Designing a nanobody against a Nocardia carrier protein

The surface this nanobody covers is a largely hydrophobic helix face and a neighbouring strand rich in charged side chains. It belongs to a carrier domain-containing protein from Nocardia, of which the sequence here may be one domain.

Target: MPDTLPIRDYVAEFLRTHCDLEFDDIPPGATLDDLEVDSLTVLSIIVLVEKEYGLELPERRVAAARTFAELMDVLGVRIAAAP

Starting nanobody: QVQLVESGGGLVQPGGSLRLSCVASGFDYSSYDSIEMGWFRQAPGKEREGLSLIATDESGATSYSDSVKGRFTISRDNAKNTVYLQMNSLKPEDTAVYYCVALLISSGYIKYYWGQGTQVTVSS

A model of the two together, with the target as the first chain:
Amino acid sequence: MPDTLPIRDYVAEFLRTHCDLEFDDIPPGATLDDLEVDSLTVLSIIVLVEKEYGLELPERRVAAARTFAELMDVLGVRIAAAP
Amino acid sequence: QVQLVESGGGLVQPGGSLRLSCVASGFDYSSYDSIEMGWFRQAPGKEREGLSLIATDESGATSYSDSVKGRFTISRDNAKNTVYLQMNSLKPEDTAVYYCVALLISSGYIKYYWGQGTQVTVSS
Repeated sequence: MPDTLPIRDYVAEFLRTHCDLEFDDIPPGATLDDLEVDSLTVLSIIVLVEKEYGLELPERRVAAARTFAELMDVLGVRIAAAP
Repeated sequence: QVQLVESGGGLVQPGGSLRLSCVASGFDYSSYDSIEMGWFRQAPGKEREGLSLIATDESGATSYSDSVKGRFTISRDNAKNTVYLQMNSLKPEDTAVYYCVALLISSGYIKYYWGQGTQVTVSS
């Protein structure tokens, strides 16, 4: 994967391939539990994003994320405001 | 302070088996809503890959990545604060450093800790 792939597109591909979730169909307020996104998956995407983009994501921010929107905020992925 | 110590790595022939152990210390169950433990690995030139997690509560719920499902089995011994990874039918592509991880969850707070890692080499 090229280094310049936008992080949103990287995350969307991960969700599609590992979670069978379409990024644009996920309500921002959906809980990770409602999406059946387990702890292994959350930890996996955190680890991969840190490595791919050279980031150090705060563990406290990860711990606070309970919804899709909150997880995206931790990862630095912007979610479009309500239309 | 949570500390994780892995053991059981080594050199093994293709088709062989290894059992990894991870001993955890510094647990205080009263401080956390749940604790999960498990394994990641990182092969040379590859991204760190999540393999398996197990809940340490009564549920004992497990999860596996598709890459190891059916070949690897996670288990626990809470009396020893130990989690195991039984690795069967090992292949050269399983060669990696294997890391124990603990995920500690309290009131919307997640903290995670890594062990030092143990090398597994699958080669003739």

Every structure and every effect on binding described here is predicted by computation, not measured. Residues are numbered sequentially along each chain, without an antibody scheme. Mutations are always in the nanobody, and the residues they touch are the target's. Each candidate is built on and compared with the reference, the best design so far.

What does Leu53Lys + Tyr109Trp do, when Leu53 in CDR2 rests on Ser39 and Leu40, and Tyr109 in CDR3 on Arg60? Computed binding goes down. No reliable pose emerges, so contacts cannot explain why.

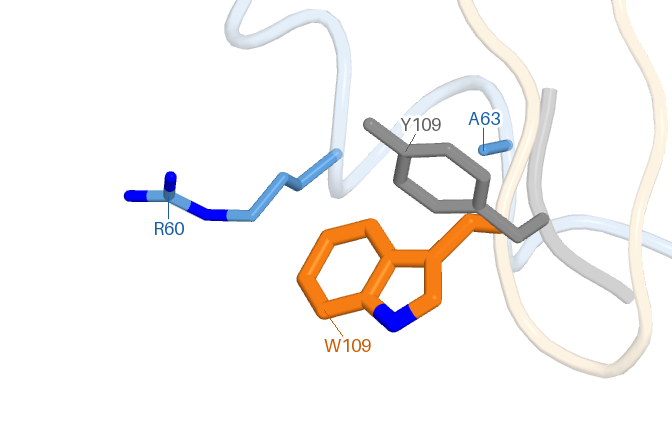
Tyr109Trp overlaid on the reference pose near Arg60 and Ala63, with the old side chain gray, the new one orange and target residues blue. The close-ups each come from a single predicted structure, whose polar contacts are dashed; a bond that most other predictions lack is treated as absent in the text.

How does Leu53Tyr + Tyr112Phe fare, changing the same CDR2 site and a CDR3 tyrosine that touches Leu43? It scores below the reference. Its placement is again too uncertain to interpret.

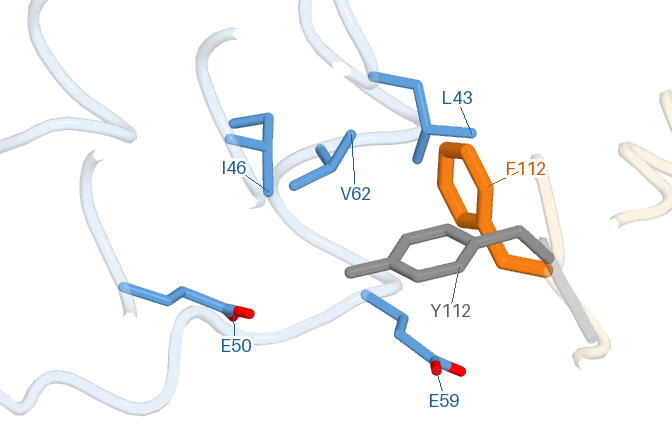
Tyr112Phe overlaid on the reference pose, near target Leu43, Ile46 and Glu50.

What follows from Ile110Met, at a CDR3 position lying against Ala63? Predicted affinity increases greatly, and this becomes the reference. Methionine meets Ile46 and Val62, suggesting that its longer, flexible chain better reaches the hydrophobic patch between helix and strand.

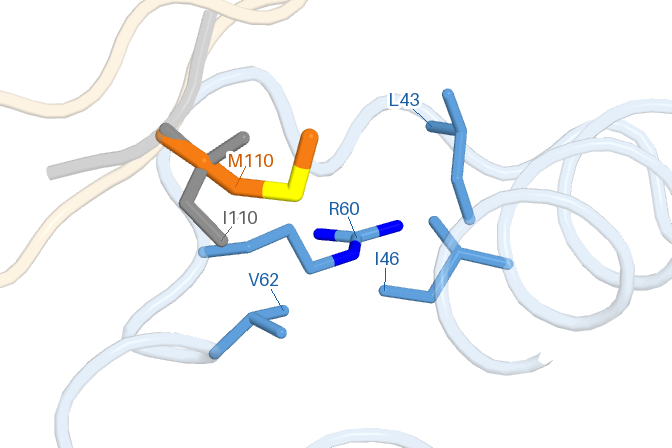
Ile110Met in the new pose, among target Leu43, Ile46, Arg60 and Val62.

Nanobody Leu53 still covers Ser39 and Leu40, while Tyr112 now touches Leu43 and Val47 and hydrogen-bonds to Glu50. What of Leu53Tyr + Tyr112Asp? The pair is predicted to be harmful. Tyr53 adds Leu43, but Asp112 sits beside Glu50, where like charges probably repel. The pose shifts, and nanobody Glu36 loses its hydrogen bond to Ser39.

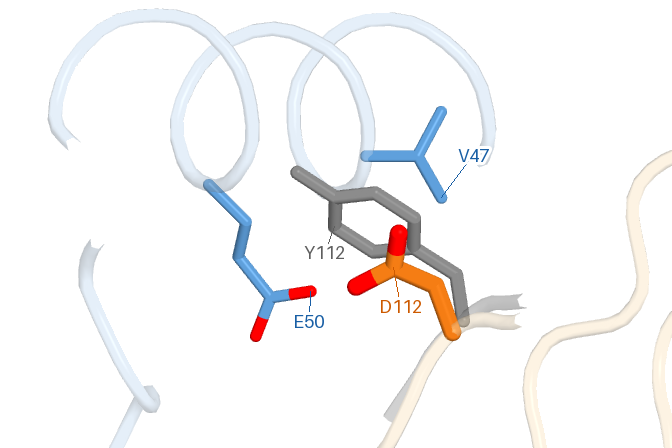
Tyr112Asp in the new pose, beside target Val47 and Glu50.

What happens with Asp28Thr + Ile105Tyr + Ser107Gly + Lys111Thr, the first in CDR1 and the rest in CDR3? Lys111 grazes Pro58, and the others have no lasting contact. The candidate is predicted to bind better, and all four mutations carry forward. Tyr105 hydrogen-bonds to Ser39 and Thr111 leans on Arg61, while the other two remain off the interface. These contacts plausibly contribute, though no mutation is tested alone.

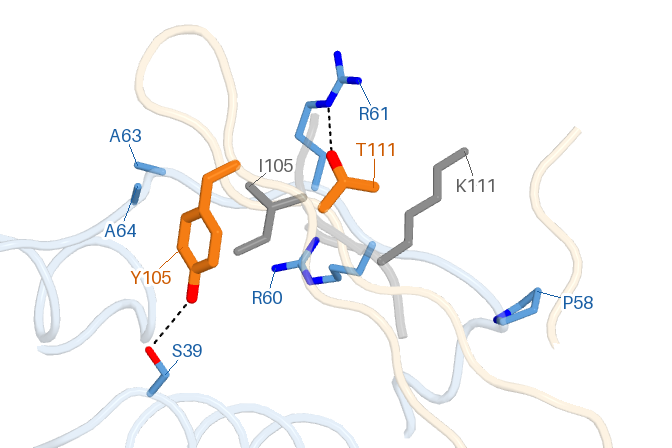
Ile105Tyr and Lys111Thr, with target Ser39, Pro58 and Arg61.

Nanobody Glu36 in CDR1 and Tyr105 both bond to Ser39, and Thr111 touches Arg61. Tyr112 lies against Leu43, Ile46 and Arg60, hydrogen-bonding to Glu50 and, backbone to backbone, to Arg60. How does Glu36Tyr + Tyr105Asn + Thr111Asp + Tyr112Leu compare? Computed binding goes down sharply. There is no dependable pose, perhaps because several polar contacts are disturbed at once.

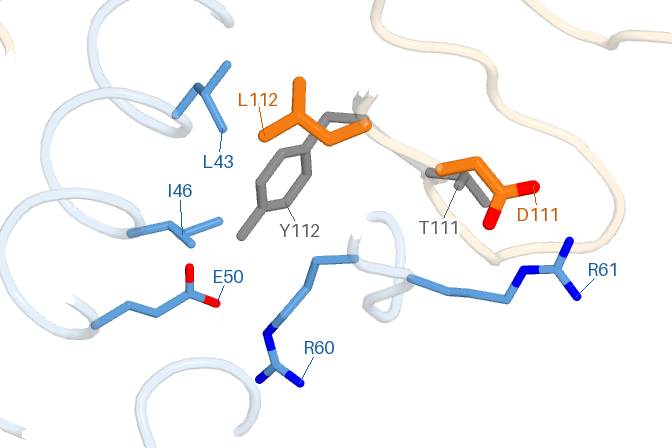
Tyr112Leu and Thr111Asp overlaid on the reference pose, near target Leu43, Glu50 and Arg61.

What does Met110Trp do, given that methionine touches Val62 and shares a backbone hydrogen bond with it? Predicted affinity decreases. The backbone bond survives, but the ring lies on Ala64, while nanobody Tyr105 loses Ser39 and Tyr112 loses Ile46. Tryptophan seems too bulky to fit without unsettling its neighbours.

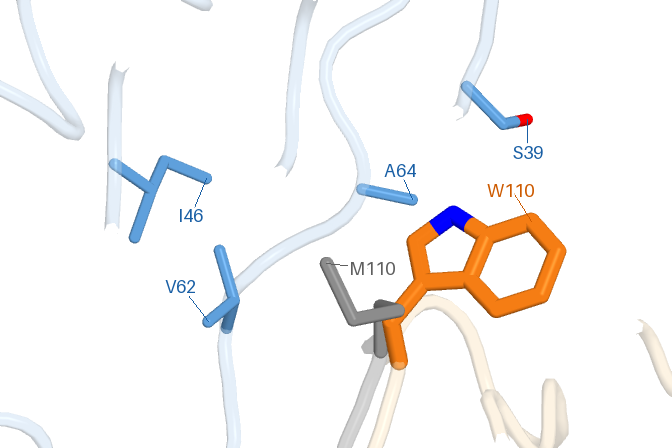
Met110Trp, with target Ser39, Ile46, Val62 and Ala64.

Where does Leu53Thr + Tyr105Trp land, replacing the leucine on Ser39 and Leu40 and the tyrosine bonded to Ser39? It scores far below the reference. Thr53 keeps only Leu40, and Trp105 rests on Ala64. Both positions let go of Ser39, a likely cost.

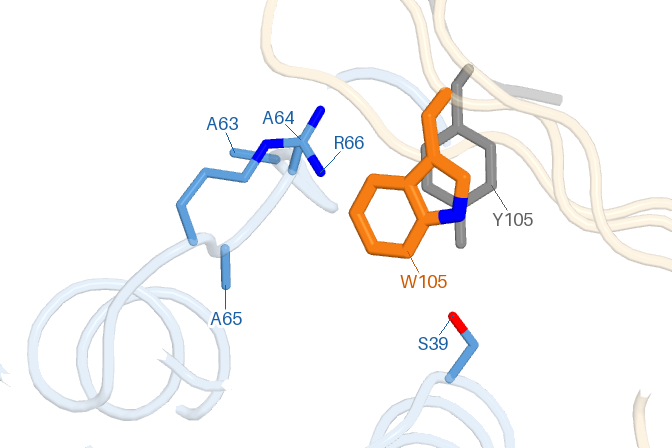
Tyr105Trp, with target Ser39 and Ala64.

What comes of Tyr105Phe + Met110Trp + Thr111Tyr + Tyr112Arg, at positions whose partners include Ser39, Val62, Arg61 and Glu50, respectively? This candidate is predicted to bind worse. Arg112 forms a salt bridge with Glu50, but Phe105 lacks the hydroxyl for Ser39, Trp110 only brushes the target, and Tyr111 holds nothing steadily. One charge pair apparently cannot repay those losses.

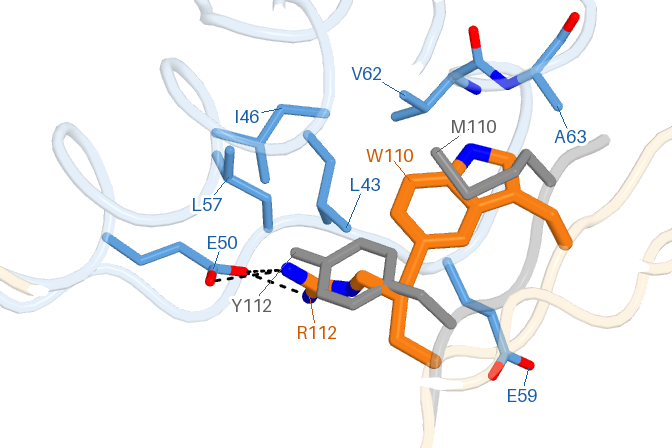
Tyr112Arg and Met110Trp, with target Leu43, Glu50 and Val62.

How about Leu53Phe + Tyr105Thr, again changing two neighbours of target Ser39? The combination is predicted to be harmful. Phe53 retains Ser39 and Leu40, but Thr105, probably too short, loses the hydrogen bond. Nanobody Val101 and Leu103 also come away from Leu43.

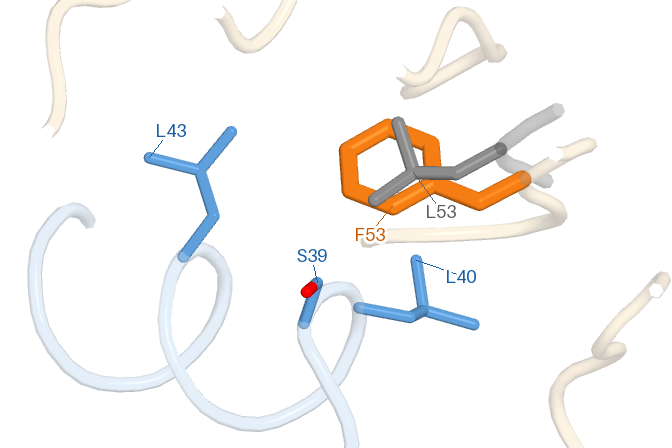
Leu53Phe, with target Ser39, Leu40 and Leu43.

What is the effect of Met110Trp + Thr111Tyr, where the old residues lie on Val62 and Arg61? Computed binding goes down. Tyr111 keeps Arg61, while Trp110 moves onto Ala64 and the same Ser39 and Ile46 contacts vanish as with Met110Trp alone. That repetition points to the tryptophan.

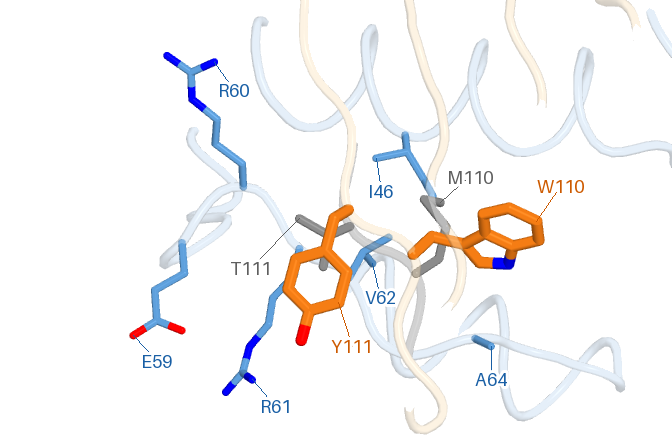
Met110Trp and Thr111Tyr, with target Arg61, Val62 and Ala64.

Nanobody Tyr112 spans the target's helix and strand, and Tyr113 touches Glu59. What does Tyr112Ile + Tyr113Leu do? Predicted affinity decreases steeply. The nanobody sits differently, with Ile112 on Val47 and Leu113 lacking a stable partner. Isoleucine offers neither a broad ring nor a hydroxyl for Glu50, which may explain the rearrangement.

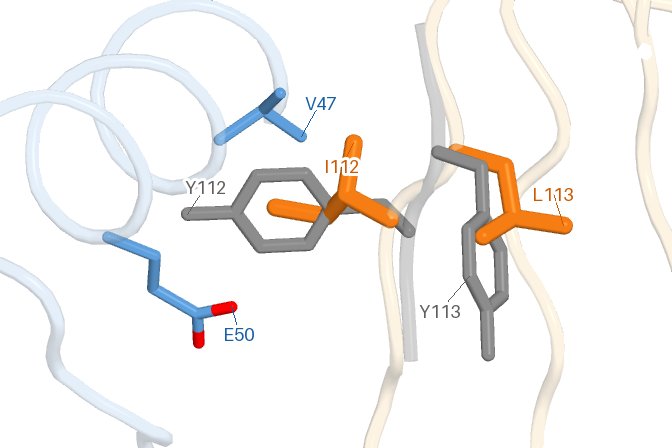
Tyr112Ile and Tyr113Leu in the new pose, with target Val47 and Glu50.

In CDR3, Leu103 touches Leu43, Gly108 and Met110 make backbone bonds with Ala64 and Val62, and Thr111 meets Arg61. How does Leu103Trp + Gly108Phe + Met110Glu + Thr111Trp fare? It is predicted to bind far worse. Trp103 spreads over Ser39, Val42 and Leu43, but the pose shifts and both backbone bonds disappear. Added bulk, with a charge against hydrophobic Val62, probably disrupts pairing with the strand.

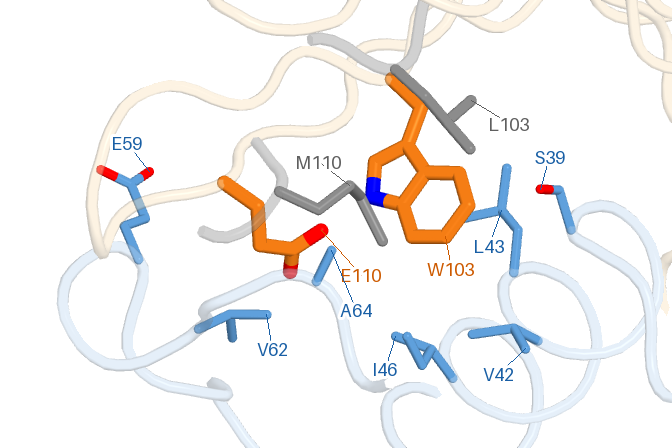
Met110Glu and Leu103Trp, with target Val42, Leu43 and Val62.

What happens when Tyr109Ser removes a ring now lying across Arg61, Val62 and Ala63? The mutation is predicted to be harmless, with no clear gain, and the reference stays. Serine keeps only Arg61, while framework residues Phe40 and Ser63 gain contacts with the target's helix. The ring appears dispensable.

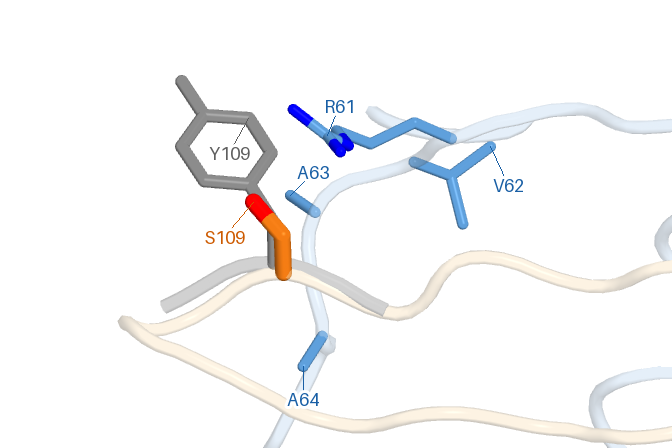
Tyr109Ser, with target Arg61, Val62 and Ala63.

And Thr111Ala, which trims the side chain resting on Arg61? Computed binding is about unchanged, so threonine is kept. Alanine merely skims Arg60 and Arg61, implying that this packing contributes little.

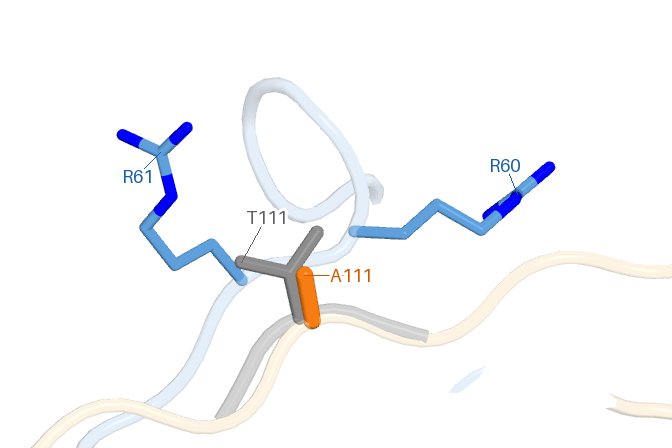
Thr111Ala, with target Arg60 and Arg61.

What results from Ser31Arg + Met37Leu + Thr111Tyr + Tyr112Asp, changing two CDR1 residues off the interface, the threonine on Arg61 and the tyrosine bonded to Glu50 and Arg60? The candidate scores far below the reference. Tyr111 touches Arg60, Asp112 hardly reaches the target, and nanobody Met110 loses its hold on Val62. Removing Tyr112 is the likeliest cause, though it is not isolated.

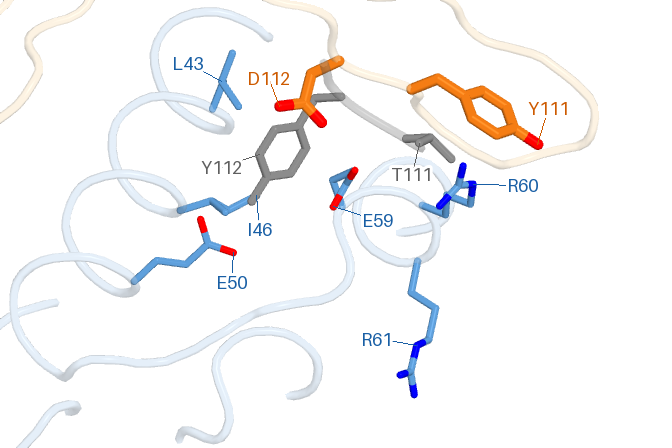
Tyr112Asp and Thr111Tyr, with target Leu43, Glu50 and Arg60.

How does Gly108Asp + Tyr113Arg compare, given the glycine's backbone bond to Ala64 and the tyrosine's contact with Glu59? Predicted affinity increases, and both mutations are kept. Asp108 preserves the backbone bond, and Arg113 adds a salt bridge to Glu59. That charge pairing is the probable benefit, although the two mutations are only tested together.

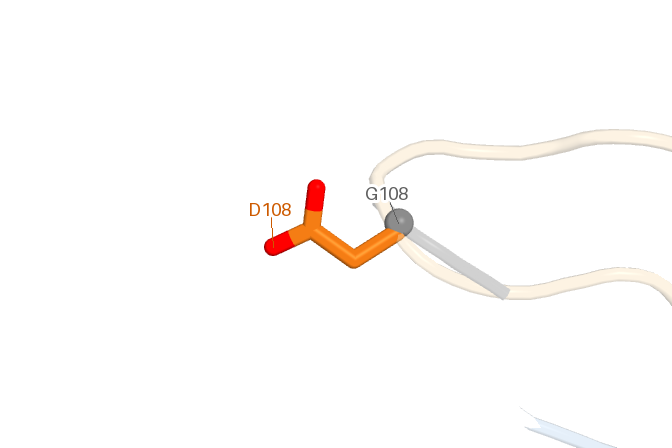
Gly108Asp, with no target residue near enough to be drawn.

This candidate is the best overall and is predicted to bind far better than the start. It carries Asp28Thr + Ile105Tyr + Ser107Gly + Gly108Asp + Ile110Met + Lys111Thr + Tyr113Arg.

Final nanobody: QVQLVESGGGLVQPGGSLRLSCVASGFTYSSYDSIEMGWFRQAPGKEREGLSLIATDESGATSYSDSVKGRFTISRDNAKNTVYLQMNSLKPEDTAVYYCVALLYSGDYMTYRWGQGTQVTVSS

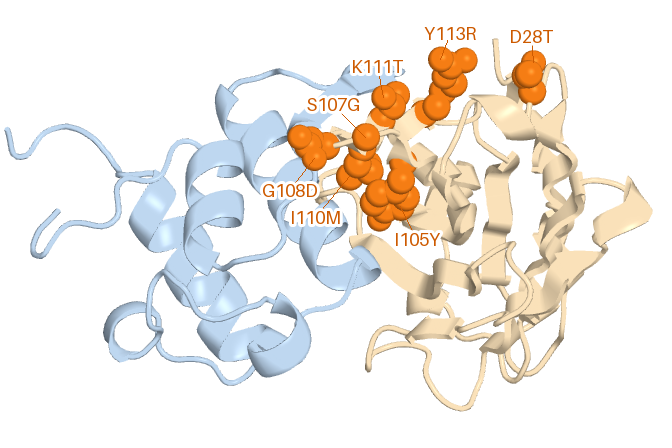
The final complex, with the target pale blue, the nanobody pale orange and the mutated side chains as orange spheres.

The predictions favor a binder that covers the helix with hydrophobic side chains and pairs its CDR3 backbone with the strand. Nanobody Phe40, Leu53, Val101, Leu103 and Trp114 together cover target Leu40, Leu43 and Val47. Nanobody positions 108, 110, 112 and 114 make backbone bonds with Ala64, Val62, Arg60 and Pro58.

The clearest side-chain preference is for flexible, hydrophobic methionine at 110. Combined mutations also suggest tyrosine at 112 for the helix and Glu50, tyrosine at 105 for Ser39, leucine at 53, and arginine at 113 opposite Glu59. Positions 109 and 111 each tolerate a small residue. The predictions disfavor tryptophan at 110, an acid facing target Glu50, and combinations that release Ser39 or pull CDR3 off the strand.